Scientist: The target is flagellar protein FliT: MSIFNQLGDLDHRLQSVLENDELDTEEIHLLVDKREQIITKLIAACQRNPNLKQSDEWLQVEQSTRRIATHMQTKTDQLGLELRKYRHGRKSLQQYQKFI

The starting nanobody, numbered sequentially along its chain, is: QVQLVESGGGVVQTGDSLMLSCTVSGHISSTYAMGWFRQTPRKQREFVAAISWVFVITIYGNSVKGRFTVSRDNAKNMVYLRMNSLKPEDTAVYFCAVGGFWGLYLGGPDAADYWGQGTQVTVSS

Modelled complex:
């Protein structure tokens, strides 16, 4: 419940950011890093309750992940490699997020 | 300890197909993804493809979209890169990588937590 709501809210925000004329690359990176942290919690919950993988909420997360991946691909076509260059300088933040 | 070993590289002609394999040994988190990068001597490492472990969702770099396919075999702990319609500009050392799905896609040269040693692909004119 809480995990699925957190993903829903985050995915809504991420889709909104991706629709902007000028992409906020810092916010996109923060949102996707947070998304990976929440997915980690979801997987742990599924280990405790495997029935979650059969739920409508799980299907919605899978579909949202697929939609975001497509949207990101379209936007990176427009921006070239700018999103990737920004992340190069964020290595220490990524390590910090692994430990929270 | 996680180790990645690539295989399947070689010399081919323009228009040929080639399949690379990567064997993953050790234990990785099910939240990780697997992917491929490539590098030529004069350029930074370029993202090629990644596949999510949990959702089996793929993403590709622009230069290979439509020509390359990433896939995996969970039972064998292997990831594959099928490369079709090869061009001279695909010539590079190809690296297998493990890390977060979005981290691999959006990260720079240090995007992955684990890297293989690479396999050379050379496409002749």
């Amino acid at each position: 419940m809480s995990i699925f709501n957190q993903l829903g809210d985050l995915d809504h925000r991420l889709q909104s950011v991706l629709e902007n004329d000028e992409l906020d690359t810092e916010e996109i990176h923060l949102l996707v890093d947070k998304r990976e942290q929440i997915i980690t919690k979801l997987i742990a919950a599924c280990q405790r309750n495997p029935n979650l993988k059969q739920s409508d909420e799980w299907l919605q997360v899978e579909q949202s992940t697929r939609r975001i991946a497509t949207h990101m691909q379209t936007k990176t076509d427009q921006l070239g490699l700018e999103l990737r260059k920004y992340r190069h300088g964020r290595k220490s933040l990524q390590q910090y997020q692994k430990f929270i | 300890q996680v180790q990645l070993v690539e295989s399947g590289g070689g010399v081919v002609q323009t228009g040929d197909s080639l399949m690379l394999s990567c064997t993953v040994s050790g234990h990785i988190s099910s939240t990780y993804a697997m992917g491929w990068f490539r590098q030529t001597p004069r350029k930074q490492r370029e993202f090629v493809a990644a596949i999510s472990w949990v959702f089996v969702i793929t993403i590709y770099g622009n230069s290979v979209k439509g020509r390359f396919t990433v896939s995996r075999d969970n039972a064998k702990n292997m990831v594959y890169l099928r490369m079709n319609s090869l061009k001279p500009e695909d010539t590079a050392v190809y690296f297998c990588a493990v890390g977060g799905f979005w981290g691999l896609y959006l990260g720079g040269p240090d995007a992955a937590d684990y890297w293989g040693q690479g396999t050379q692909v050379t496409v002749s004119s």

Colleague: All structures and outcomes here are computed, with no experimental measurement behind them.

Scientist: What happens with Y105I and G108D in the binder's CDR3?

Colleague: Y105 contacts target M72 and T76, hydrogen bonding to T76 and, through its backbone, R84. G108 grazes target R87. The design scores above the start and becomes the reference for comparison. The pose shifts: I105 meets target A69 and makes a backbone hydrogen bond to Q73, while D108 forms salt bridges with R84 and R87. Either change could be responsible.

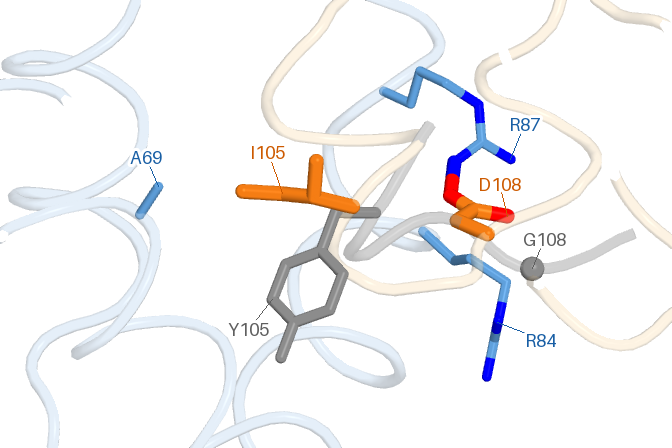
Y105I and G108D near target A69, R84 and R87, with old side chains gray, new ones orange and target residues blue. Only one of the repeated predictions is pictured each time, with dashes for its possible hydrogen bonds; the text goes by what most predictions agree on, which may be fewer bonds.

Scientist: From there, what about I57L in CDR2 with I105L?

Colleague: I57 lies against target E62, T65 and R66, and I105 against A69. This scores below the reference, so both isoleucines stay. L57 loses E62, while L105 touches A69 and Q73 without the backbone bond. Branching near the backbone may fit better at one or both sites.

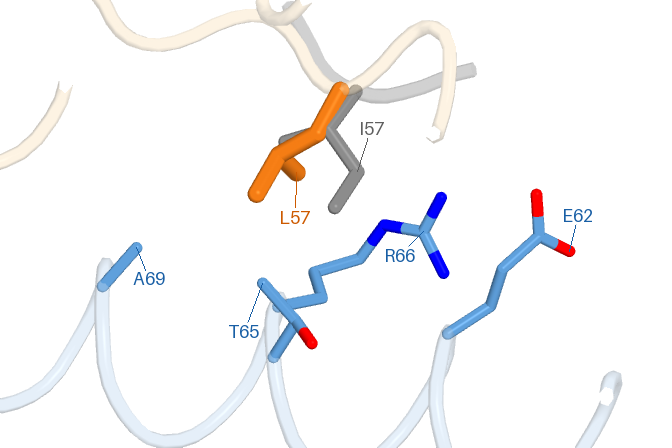
I57L beside target E62, T65, R66 and A69.

Scientist: And W102F with G103S, in CDR3?

Colleague: W102 sits among target V32, T65, I68, A69 and M72; G103 has no stable partner. The pair scores level with the reference and is not kept. F102 retains those contacts and adds R35, while S103 brushes V32. A smaller ring seems sufficient for this largely hydrophobic patch.

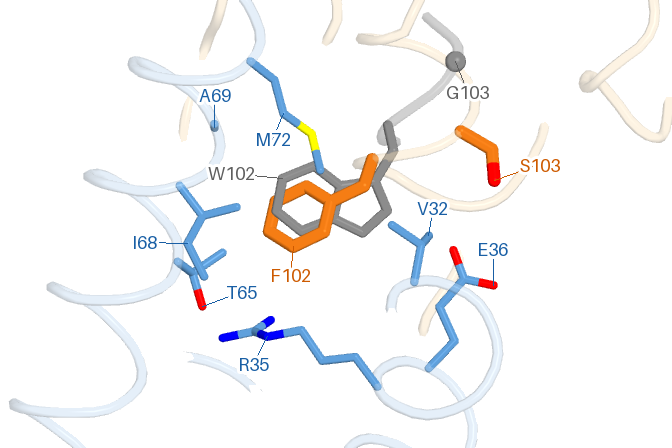
W102F and G103S with target V32, R35, I68 and M72.

Scientist: How do I57H and the CDR3 change D110E fare?

Colleague: I57 touches target E62, T65 and R66. D110 has a salt bridge to target R87 and backbone hydrogen bonds to R87 and K91. The design scores far below the reference and is dropped. H57 keeps only R66, and E110 has no lasting contact. Poorer packing by polar histidine, the lost salt bridge, or both could explain it.

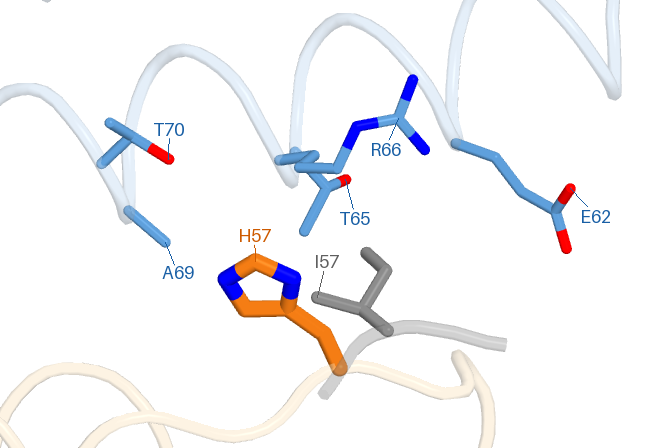
I57H near target E62, T65 and R66.

Scientist: What does Y32S do in CDR1?

Colleague: Y32 has no consistent target contact. The change scores about even with the reference, so tyrosine stays. Serine makes none either, which probably explains the tie.

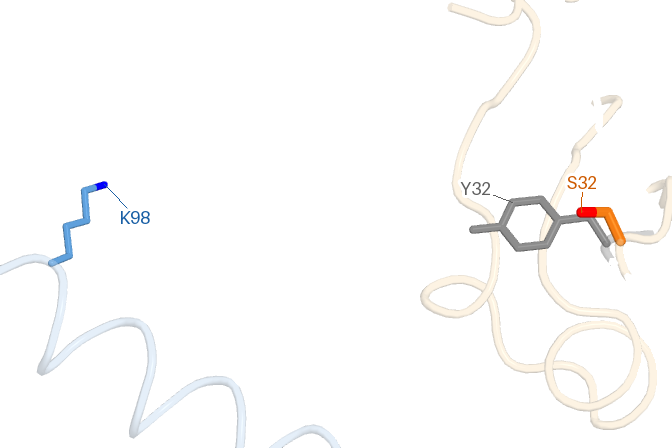
Y32S shown with target K98.

Scientist: Suppose CDR3 takes W102S and A111N?

Colleague: W102 occupies the target patch around V32, I68 and M72, and A111 skims R87. Together they score below the reference, and neither is retained. In a shifted pose, S102 hydrogen bonds to target E36 and N111 has no regular partner. The polar bonds probably cannot replace a buried ring, though N111 may contribute.

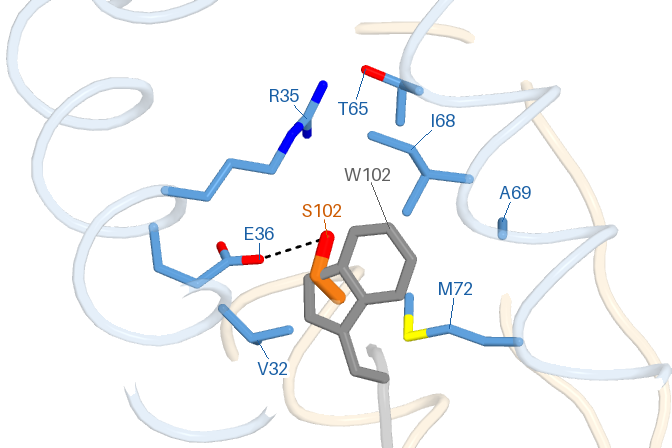
W102S with target V32, E36, I68 and M72.

Scientist: What about Y114N, at the end of CDR3?

Colleague: Y114 makes no sustained contact with FliT. The design scores level, leaving the reference unchanged. N114 is similarly unengaged, so this position appears to matter little to the interface.

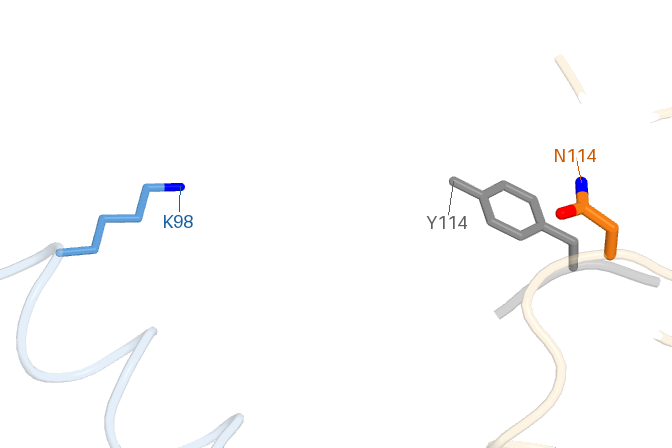
Y114N shown with target K98.

Scientist: And S30D in CDR1 together with I105F?

Colleague: S30 rests on target I43; I105 touches A69 and bonds to Q73 through its backbone. This scores below the reference and is set aside. D30 and F105 keep the same packing partners, but the Q73 bond is absent. A charge beside hydrophobic I43, or a bulky ring against A69, may be the cost.

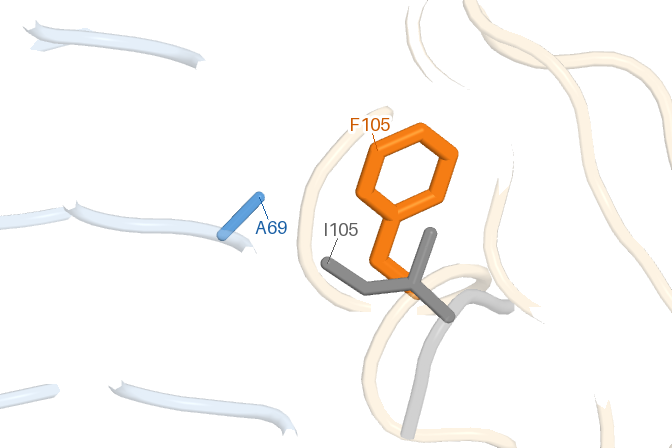
I105F beside target A69.

Scientist: What if Y32S and W102F are combined?

Colleague: Y32 still lacks a steady partner, and W102 fills the target's V32, I68 and M72 patch. The combination scores above the reference and replaces it. F102 keeps tryptophan's contacts and adds target L14 and R35, while binder F101 gains a backbone hydrogen bond to target E36. S32 remains unengaged. Phenylalanine may nestle in better, but both changes appear in earlier ties, so neither earns sole credit.

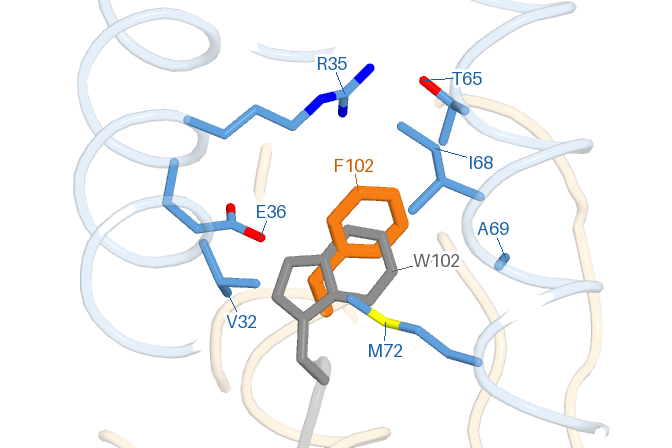
W102F among target V32, R35, E36, I68 and M72.

Scientist: How about T31S in CDR1 with F55M in CDR2?

Colleague: T31 contacts target I39, T40 and I43, and F55 contacts W58, V61, E62 and T65. The result scores on a par with the reference and is not adopted. S31 only brushes target E36 and I43, whereas M55 keeps the ring's partners. Long, flexible methionine seems a workable substitute in this pairing.

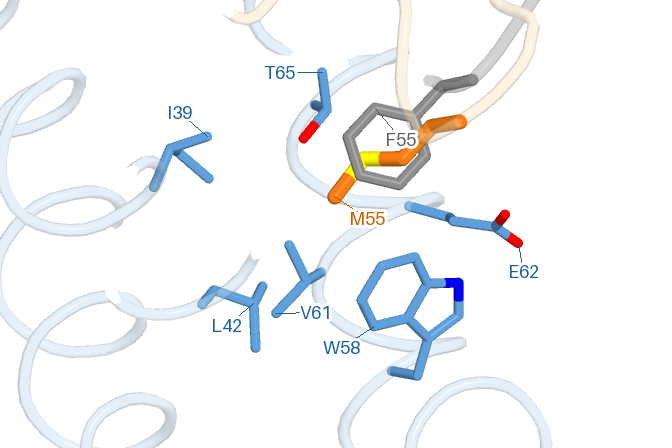
F55M near target W58, V61, E62 and T65.

Scientist: And F55L alone?

Colleague: F55 lies along that same target helix, from W58 to T65. Leucine scores below the reference and is discarded. It touches the same residues, so its partners don't explain the drop. Elsewhere, binder V56 gains backbone bonds and F101 loses target A69. Perhaps leucine's shorter, forked shape fills the site less well than phenylalanine or methionine.

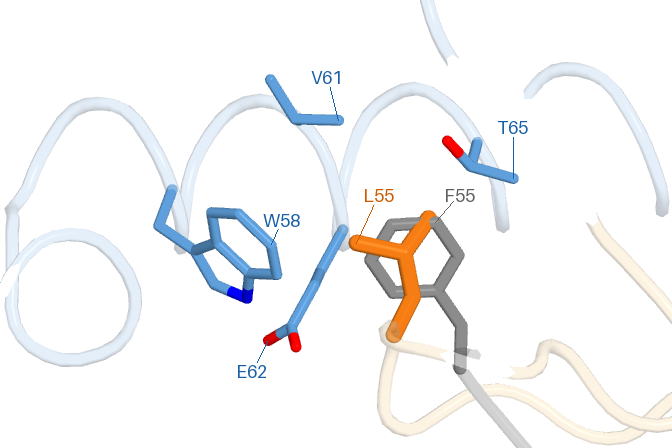
F55L beside target W58, V61, E62 and T65.

Scientist: What does F55P give?

Colleague: It replaces the ring touching target W58, V61, E62 and T65, and scores below the reference, so F55 remains. Proline keeps E62 and T65 but misses hydrophobic W58 and V61. It probably lacks the reach, and may also constrain the loop.

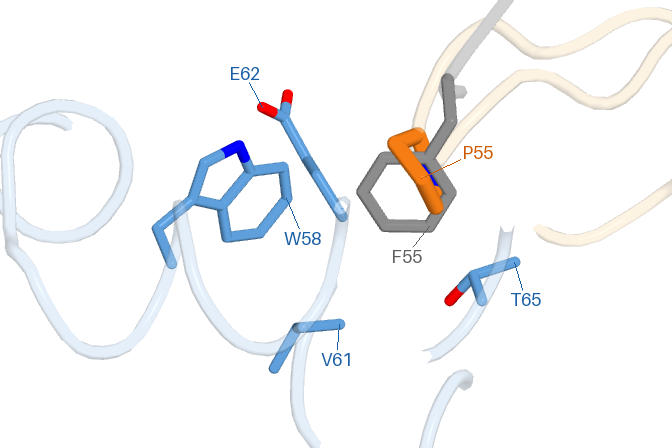
F55P with target W58, V61, E62 and T65.

Scientist: How does T31I compare?

Colleague: T31 leans on target I39, T40 and I43. This design scores above the reference and takes its place. I31 only grazes I43; binder S29 gains a backbone hydrogen bond to target Q47, while F101 loses its bond to E36. These contacts offer no clear explanation for the gain.

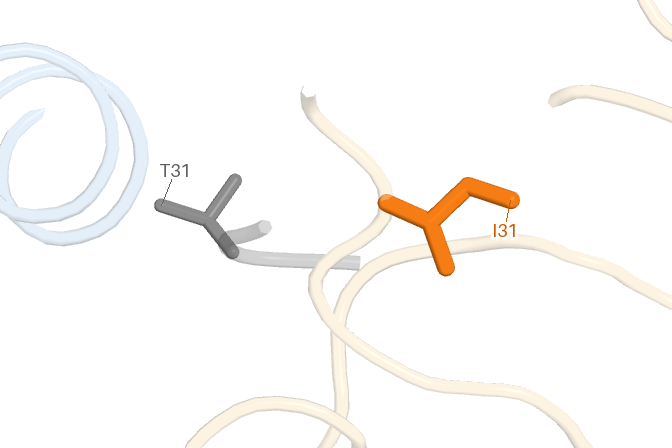
T31I, with the old binder overlaid on the new pose.

Scientist: What about D108G, restoring the starting residue?

Colleague: D108 lies against target R87 and forms a salt bridge with it. Glycine scores above the reference and is carried forward. G108 has just a glancing contact with target R84. Binder V56 gains backbone hydrogen bonds to target E62 and R66, and S29 loses its Q47 bond. A freer CDR3 may let CDR2 settle better. This hints that Y105I drives the first gain, although the surrounding sequence now differs.

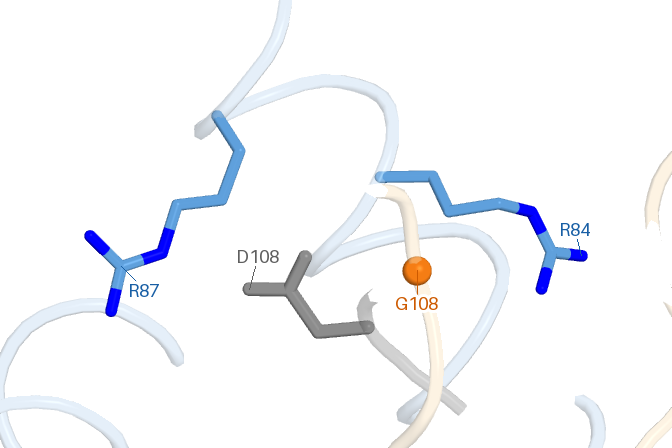
D108G near target R84 and R87.

Scientist: And S32A in CDR1?

Colleague: In this reference, S32 hydrogen bonds to target E36. Alanine scores about the same, and serine stays. Lacking a hydroxyl, A32 loses that bond and lightly touches target I39 and I43. Binder V56's backbone bonds also disappear, suggesting that none of these bonds is essential.

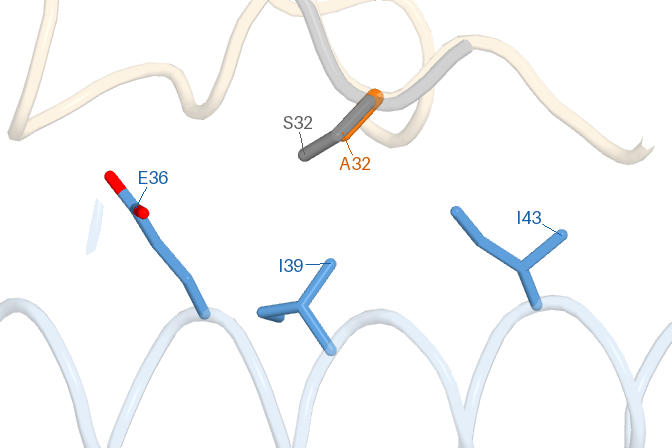
S32A with target E36, I39 and I43.

Scientist: What happens with I57P in CDR2?

Colleague: I57 spans target E62, T65 and R66. The design scores below the reference and is not kept. P57 loses E62, and binder V56 loses its backbone bond to R66, while F55 trades target T65 for L42. Proline's rigid backbone may distort the loop. Leucine and histidine also miss E62, which fits a preference for isoleucine's shape, though only proline appears as a lone change.

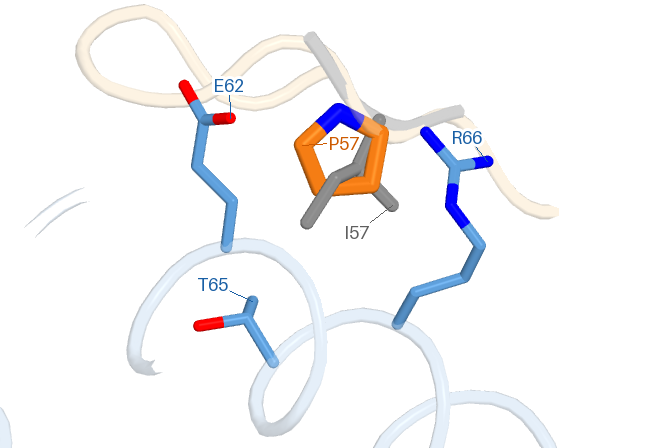
I57P beside target E62, T65 and R66.

Scientist: Which design is best overall?

Colleague: The one carrying T31I, Y32S, W102F and Y105I, which scores far above the start and has a confidently predicted interface: QVQLVESGGGVVQTGDSLMLSCTVSGHISSISAMGWFRQTPRKQREFVAAISWVFVITIYGNSVKGRFTVSRDNAKNMVYLRMNSLKPEDTAVYFCAVGGFFGLILGGPDAADYWGQGTQVTVSS

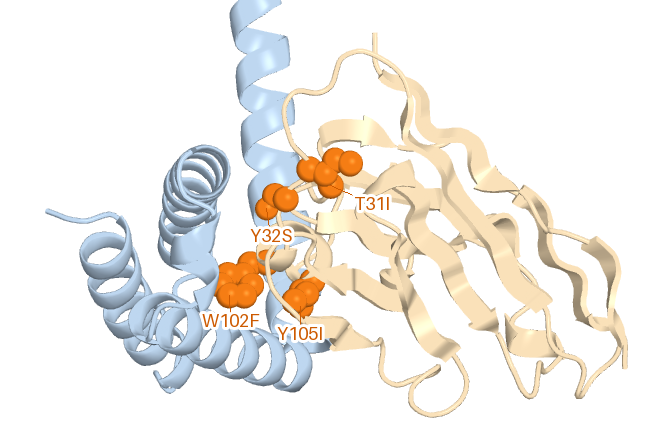
The final complex, with the target pale blue, the binder pale orange and side chains that differ from the start as orange spheres.

Scientist: So what does FliT want from a binder?

Colleague: The predictions favor well-fitted hydrophobic side chains against its helices. In CDR3, that means an aromatic residue at 102, here phenylalanine against target L14, V32, I68 and M72, supported by binder F101, I105 and L106. In CDR2, they favor phenylalanine, or possibly methionine, at 55 against target W58 and V61, and isoleucine at 57 along T65 and R66, flanked by binder V54 and I59. At the binder's edges, they prefer isoleucine at 31 and glycine at 108, even over a salt bridge, and accept serine or alanine at 32. They argue against leucine or proline at 55 and proline at 57. Paired changes caution less firmly against serine at 102, leucine or histidine at 57, leucine or phenylalanine at 105, aspartate at 30 and glutamate at 110.